# Interface replacements in a minibinder against a glyoxalase/bleomycin resistance protein

The binder covers a patch of β-strands and adjoining loops on a glyoxalase/bleomycin resistance protein from Pseudomonadota. This surface mixes aliphatic and aromatic side chains with polar and acidic groups, and the 63-residue minibinder meets it mainly through two helices. All structures here are modelled, so every effect on binding is a prediction rather than a measurement.

Target sequence: MISHIGIYVENLKNSSEFYIPLLEAINWEVIIKNDFCVAMGKGNIPFFEIYTGKPASSPIHIAFECASKEEVKTFYNTALQLNASDNGKPGYRDYFPDYYSSFVIDQNGHNLEGLYFGK

Starting binder sequence: QMMTRESLLKVLEEILEEGDEQQIEVFIRVLKPAAEDEDYDEEMKEVIRAAIEALREKLRRMQ

Modelled complex:
């Protein structure tokens, strides 16, 4: 199991203005926030961290687990309101049984997925 | 978005006085690559390395 994921960003303010409202929309919380980093998660456990620093040279793919199909739709719609690009509307995928997800591309080029396993 | 000595020491002081283990560990993740970032001069990199050591010492005392 992965404990947490961290990404380095050139502009922490801009990245925070995207990731904080996006993940709060699916009931994550800010656990740590200062001038150099933000850590977000649930139950006081950070799962996703952003740091001031030099970003990776290539885009990455991250799936955020959602609690329902409605949270997958909320993740998608919130990301679009925050100026992400559409990369796959909410819907079932043929990857695995009961795989419901949506995809957006953020302003760093990362492929972000909201994902729910269930009917 | 480069850190300055002043901005680094401000956050460092806050964490050394009031920070829990999570805040210390997350800040070390910021500082470790910065200590090897050639956009900082050697004096600033030495300040960053000293900050990392101070945070590690506090973490040891909490464990």
């Amino acid at each position: 199991m992965i404990s947490h994921i961290g990404i380095y960003v050139e502009n922490l303010k801009n990245s925070s203005e995207f990731y904080i409202p996006l993940l709060e929309a699916i009931n994550w919380e800010v656990i740590i926030k200062n001038d150099f980093c933000v850590a977000m998660g649930k139950g006081n456990i950070p799962f996703f961290e952003i740091y001031t620093g030099k970003p990776a040279s290539s885009p990455i793919h991250i799936a955020f687990e959602c609690a329902s199909k409605e949270e997958v739709k909320t993740f998608y719609n919130t990301a679009l309101q925050l100026n992400a690009s559409d990369n796959g509307k909410p819907g079932y995928r043929d990857y695995f049984p009961d795989y419901y997800s949506s995809f957006v591309i953020d302003q760093n080029g990362h492929n972000l997925e909201g994902l729910y396993f269930g009917k | 978005q480069m850190m300055t000595r002043e901005s680094l020491l401000k956050v460092l002081e806050e964490i050394l006085e009031e920070g829990d283990e999570q805040q210390i560990e997350v800040f070390i993740r910021v500082l470790k690559p910065a200590a090897e970032d050639e956009d900082y001069d050697e004096e600033m990199k030495e300040v960053i390395r000293a900050a990392i050591e101070a945070l590690r010492e506090k973490l040891r005392r909490m464990q």

Each mutant is built on and compared with the template, the best design so far, which is initially the starting binder.

## Q1S/V30A

Binder Q1 hydrogen-bonds to the backbone of target L12 and touches T52, while V30 in helix 2 rests on target F36, C37 and Y51. The model estimates that Q1S/V30A leaves binding about the same, and the template stays. S1 forms a backbone hydrogen bond with target E10, A30 keeps only Y51, and binder V26 gains target E49. These gains and losses may cancel.

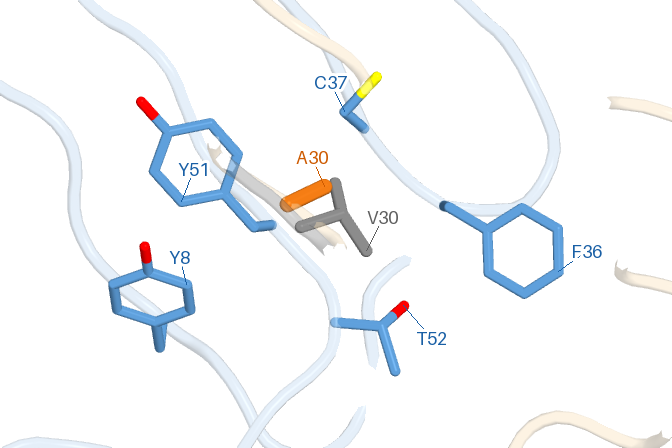
V30A, with the old side chain gray, the new one orange, and target residues including F36, C37 and Y51 blue. Each close-up shows one of several predicted models, with close polar atoms joined by dashes; the text counts only contacts that most of the models share.

## K10R/V26T/F27L

Binder K10 forms a salt bridge with target D35, V26 lies against target I32, C37 and Y51, and F27 meets target F36. Bearing K10R/V26T/F27L, the binder is predicted to bind less strongly. The salt bridge and F36 contact persist, but T26 loses I32. A hydroxyl may be poorly suited to this largely nonpolar spot.

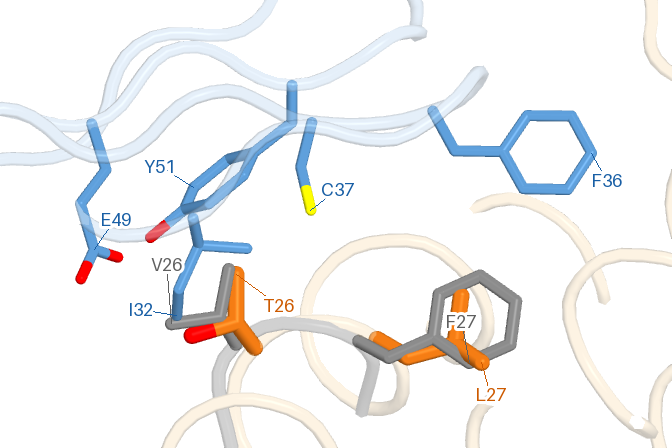
V26T and F27L beside target I32, F36, C37 and Y51.

## Q1S/Q22A/P33G

Binder Q1 and Q22 hydrogen-bond to the target backbone at L12 and N44, respectively, and P33 rests on target Y8. Q1S/Q22A/P33G strengthens predicted binding, and this mutant becomes the template. The smaller residues only graze the target, but new hydrogen bonds join binder D20 to target N44 and binder Q23 to the backbone of target I31. Shortening residue 22 may let its neighbours settle, outweighing some contacts lost by binder V26 and R29.

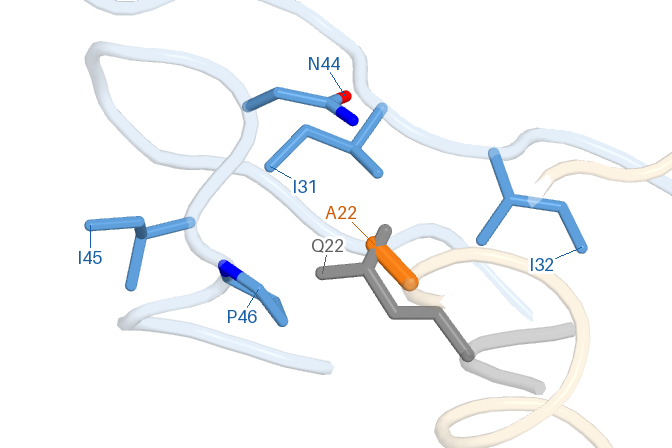
Q22A near target I31, N44 and P46.

## S1K/V26F/R29E

Binder S1 is peripheral, V26 sits among target I32, A39, P46 and E49, and R29 hydrogen-bonds to target H4 and pairs with E49. Should S1K/V26F/R29E be adopted, the target is expected to be held far more weakly. No reliable bound arrangement emerges. Glutamate probably repels E49, and phenylalanine may overfill the valine's space.

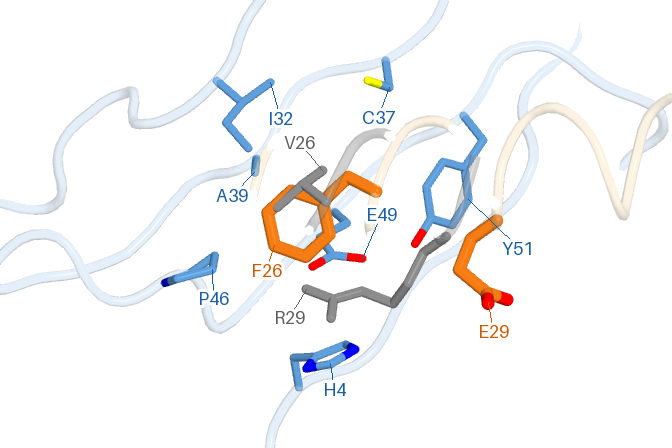
V26F and R29E with target H4, I32, A39 and E49.

## V11Q/V30H

Binder V11 in helix 1 touches target N34 and F36, and V30 touches target C37 and Y51. The computed annotation for V11Q/V30H is affinity-reducing. Both positions keep their partners and H30 adds F36, so the contacts do not explain the decline. Burying polar groups without new hydrogen bonds is one possible cost.

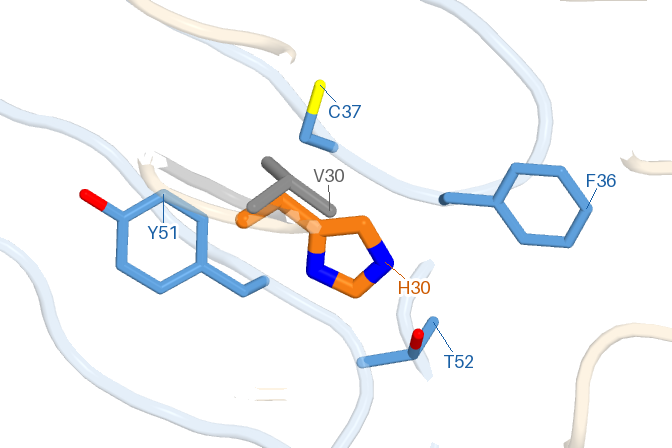
V30H beside target F36, C37 and Y51.

## V11E/Q23N

Binder V11 meets target N34 and F36, while Q23 lies on target I31 and I32 and bonds to the I31 backbone. Put simply, V11E/Q23N is predicted to make the binder stick much less tightly. E11 gains a hydrogen bond to N34, but N23 loses I31, and binder D20 releases target N44. Asparagine may be too short, and E11 may suffer from the nearby charge of target D35.

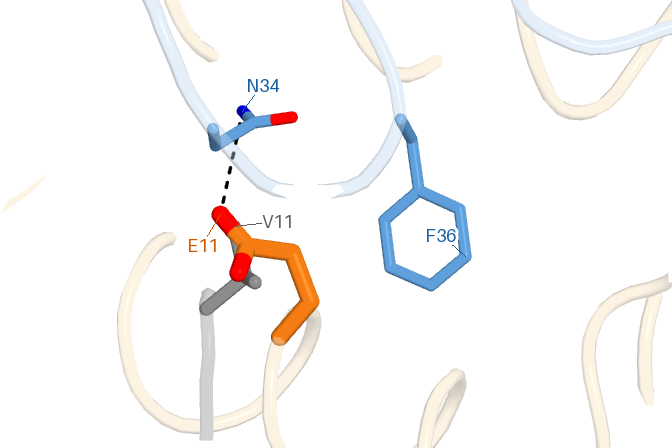
V11E with target N34 and F36.

## S7V/I15V/D20N

Binder S7 grazes target F36, I15 grazes target I32 and N34, and loop residue D20 hydrogen-bonds to target N44. The model estimates that S7V/I15V/D20N greatly diminishes binding. V7 packs against target D35 and F36 and V15 remains marginal, but N20 finds no lasting partner. The neutral amide may be a poorer acceptor for N44 than the carboxylate.

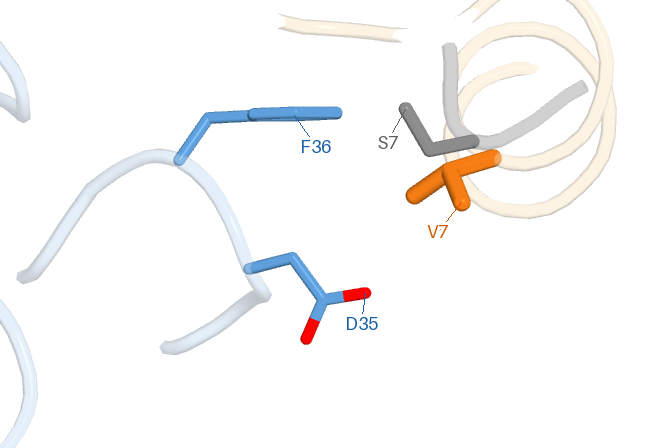
S7V next to target D35 and F36.

## S7A/V11I/D20S

Binder S7 skims target F36, V11 rests on target N34 and F36, and D20 bonds to target N44. With S7A/V11I/D20S, the binder is expected to bind less strongly. A7 reaches F36 and I11 keeps the valine's partners, but S20 disengages and binder F27 loses F36. The missing N44 bond is again a plausible cause.

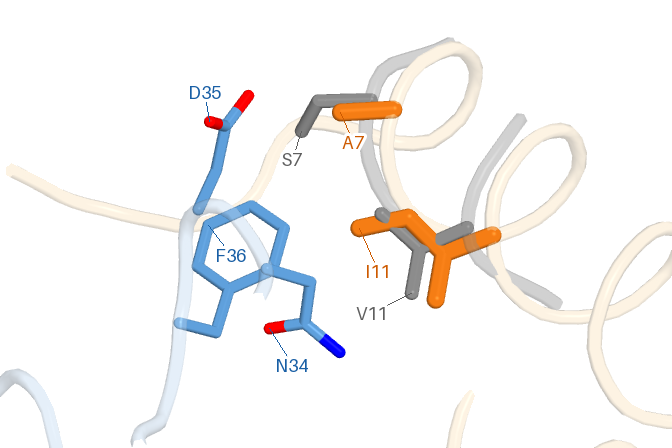
V11I and S7A alongside target N34, D35 and F36.

## S7A/V11N/V30A

Binder S7 lies at the edge of target F36, V11 contacts target N34 and F36, and V30 contacts target C37 and Y51. S7A/V11N/V30A strengthens modelled binding, and all three replacements enter the template. N11 hydrogen-bonds to both the backbone and side chain of target D35, A7 meets F36, and A30 keeps the valine's partners. Binder V26 and R29 regain target C37 and Y51, respectively. A short amide seems to match this target loop, and alanine may let helix 2 sit closer, although neither effect is isolated.

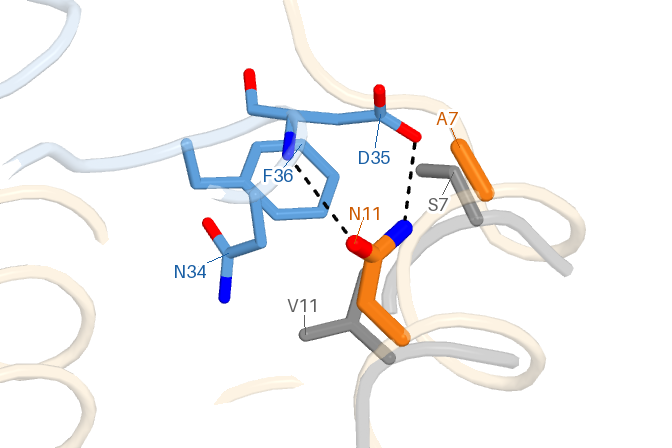
V11N and S7A alongside target N34, D35 and F36.

## A7I/Q23M/R29Y

Binder A7 touches target F36, Q23 bonds to the backbone of target I31, and R29 engages target H4, E49 and Y51. If A7I/Q23M/R29Y is adopted, the predicted hold on the target is far weaker. The complex cannot be modelled with confidence. Methionine lacks the glutamine's amide and tyrosine lacks the arginine's charge, so polar anchoring is probably lost.

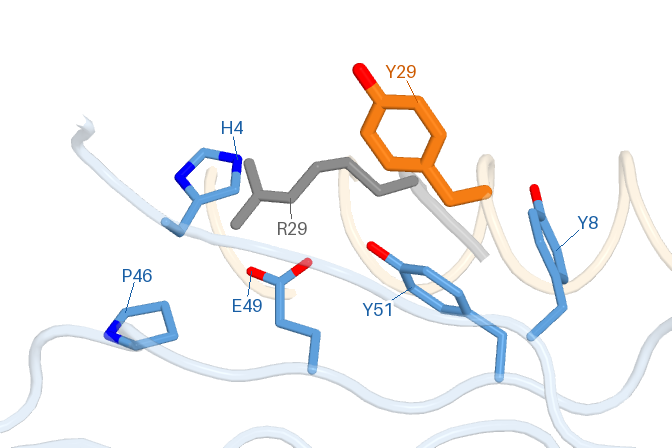
R29Y among target H4, E49 and Y51.

## L8S/I15F/A22Q

The original residues make only glancing contact: binder L8 with target F36, I15 with target I32, and A22 with target I31, N44 and P46. The predicted annotation for L8S/I15F/A22Q is strongly affinity-reducing. No dependable placement is found, so contacts offer no explanation. The changes at 8 and 15 might disturb packing between the binder's own helices.

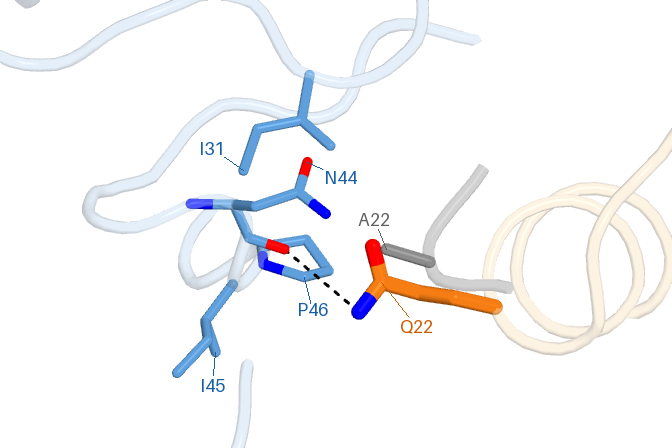
A22Q near target I31, N44 and P46.

## I15V/F27W

Binder I15 brushes target I32, and F27 lies against target F36. In short, I15V/F27W makes the modelled binder stick far less tightly. V15 stays marginal and W27 adds target C37, while binder V26 loses C37 and binder R29 loses target Y51. The larger indole may displace its neighbours on helix 2.

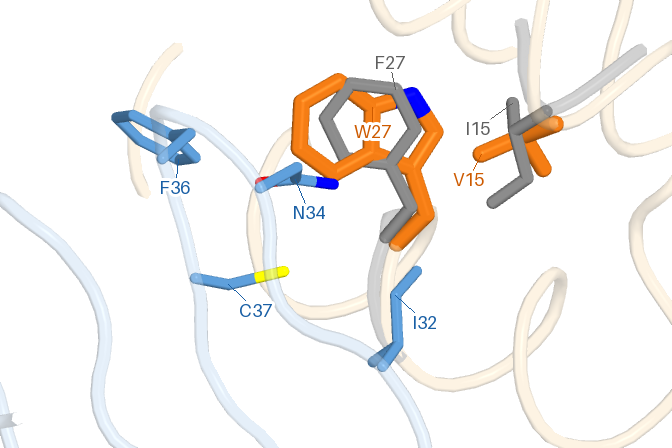
F27W and I15V with target I32, N34, F36 and C37.

## A7S/L8E/R29A

Binder A7 contacts target F36, L8 only skims it, and R29 holds target H4, E49 and Y51. The model estimates that A7S/L8E/R29A sharply diminishes binding. It yields no trustworthy complex. Alanine cannot supply the arginine's salt bridge or hydrogen bond, and a charge at position 8 may also be costly near F36.

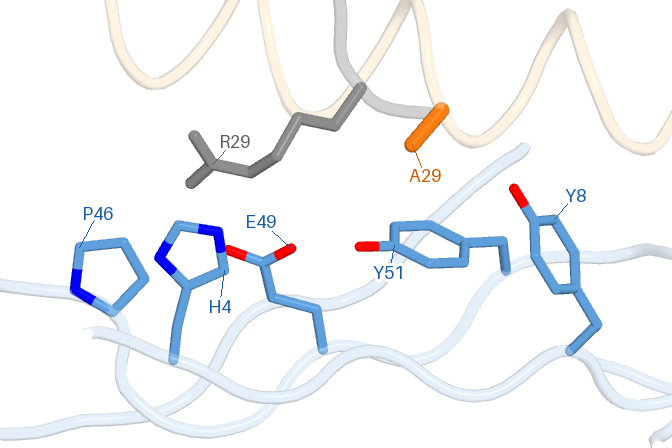
R29A among target H4, E49 and Y51.

## L8V/A30V

Binder L8 grazes target F36, and A30 sits on target C37 and Y51. Bearing L8V/A30V, the binder is predicted to bind less strongly. Both valines contact F36, but binder V26 loses C37 and binder R29 loses Y51. The same losses accompany I15V/F27W, suggesting that extra bulk here shifts helix 2.

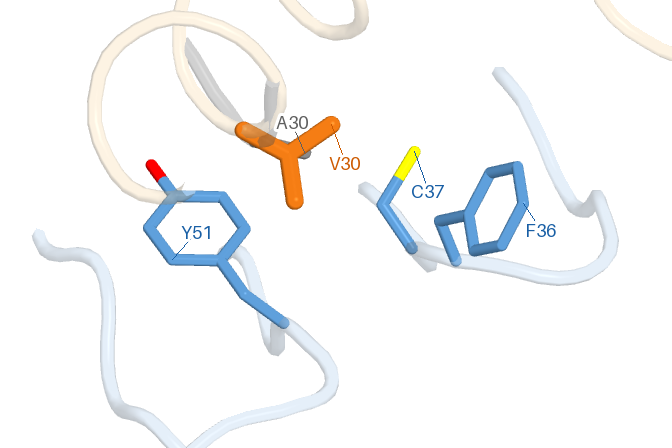
A30V beside target F36, C37 and Y51.

## Q23R/V26T/R29E

Along helix 2, Q23 contacts target I31 and I32, V26 contacts target I32, C37, A39, P46 and E49, and R29 forms the salt bridge with E49. Q23R/V26T/R29E greatly weakens predicted binding. The binder's position becomes uncertain. Charge reversal opposite E49 is a likely contributor, though the other replacements may share responsibility.

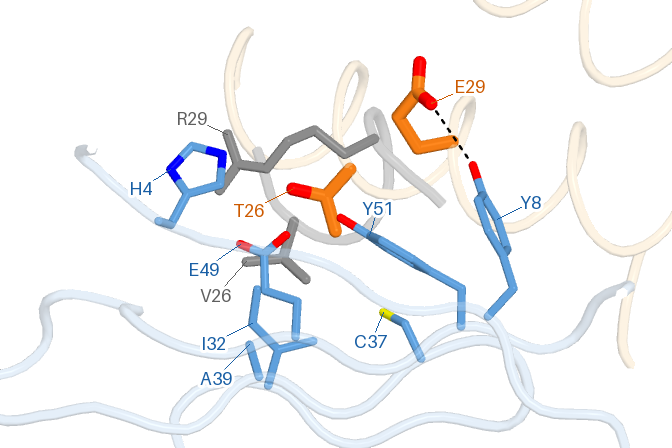
V26T and R29E with target H4, I32, E49 and Y51.

## M3V/I15V

Binder M3 in the N-terminal loop rests on target F36, and I15 brushes target I32. Should M3V/I15V be adopted, the target is expected to be held more tightly, so this mutant becomes the template. V3 touches target D35 and F36, while V15 remains peripheral. Binder A30 and L31 gain F36 as binder N11 leaves it, and binder F27 reaches target N34. Smaller side chains may let the binder close around F36. I15V also occurs in two much poorer mutants, so its own contribution is unclear.

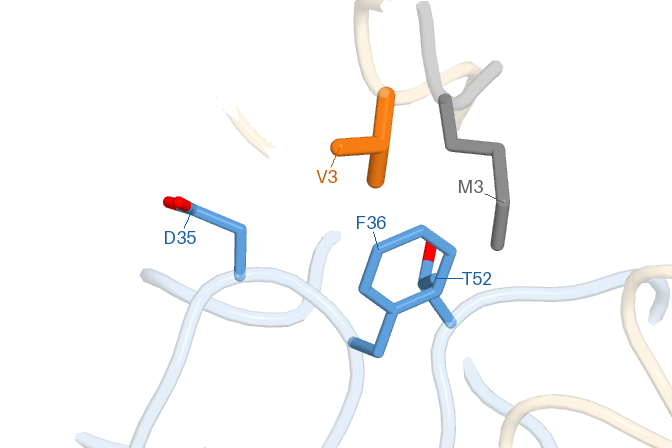
M3V near target D35, F36 and T52.

## V15T/A30L

Binder V15 lightly touches target I32 and N34, and A30 fits against target F36, C37 and Y51. The computed annotation for V15T/A30L is strongly affinity-reducing. No credible binding mode results. Leucine probably exceeds the room at position 30, and threonine may weaken the binder's internal packing.

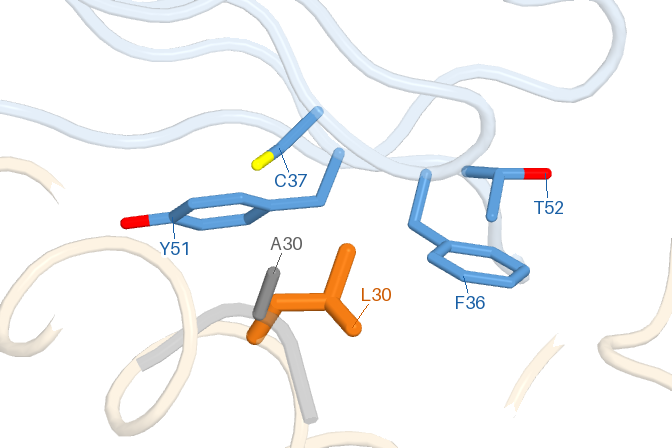
A30L beside target F36, C37 and Y51.

## S1K/A30F

The backbone of binder S1 hydrogen-bonds to target T52, and A30 contacts target F36, C37 and Y51. Put simply, S1K/A30F is predicted to make the binder stick far less tightly. K1 keeps the bond and adds target E10. F30 trades C37 for T52, while binder V3, L8 and V26 lose target D35, F36 and C37, respectively. Despite some new F36 contacts from helix 1, the ring appears to push the binder out of its fit.

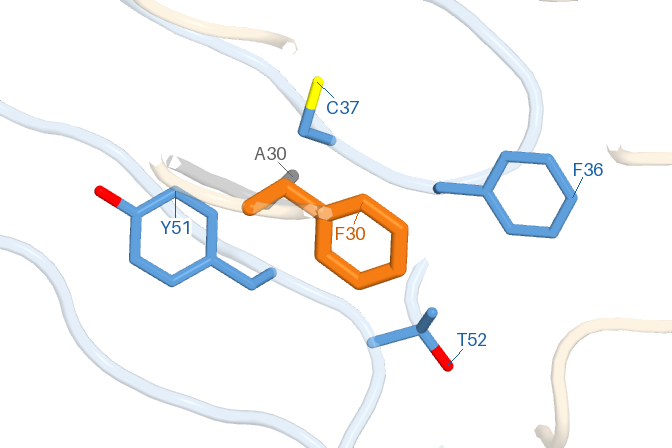
A30F beside target F36, C37, Y51 and T52.

## Combined replacements: Q1S/M3V/S7A/V11N/I15V/Q22A/V30A/P33G

The best design overall is the template reached with M3V/I15V. Its predicted binding is far better than that of the starting binder, and its interface is modelled with confidence.

Final binder sequence: SMVTREALLKNLEEVLEEGDEAQIEVFIRALKGAAEDEDYDEEMKEVIRAAIEALREKLRRMQ

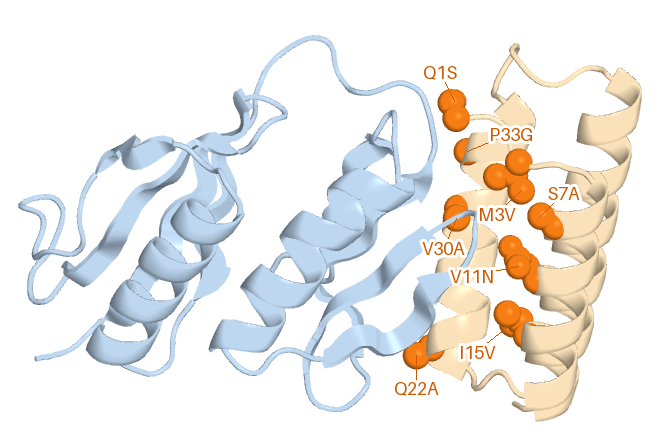
The whole final complex, with the target pale blue, the binder pale orange, and side chains that differ from the start as orange spheres.

Because the replacements come in groups, preferences at single positions are inferences. The predictions favor a snug nonpolar shell around target F36, supplied by binder V3, L8, F27, A30, L31 and A34. Beside it, a compact hydrophobic residue, binder V26, sits on the strands at target I32, C37 and A39.

The predictions also favor polar anchors of matching length and charge: arginine at binder position 29 for target H4 and E49, asparagine at 11 for target D35, aspartate at 20 for target N44, and glutamine at 23 for the backbone of target I31. Alanine suits positions 22 and 30, apparently by leaving room for neighbours to engage. The changes to avoid, by these predictions, are replacing the anchors, especially with an acid facing target E49, making binder position 8 or 26 polar, and adding bulk at 26, 27 or 30, even where the larger side chain gains a contact of its own.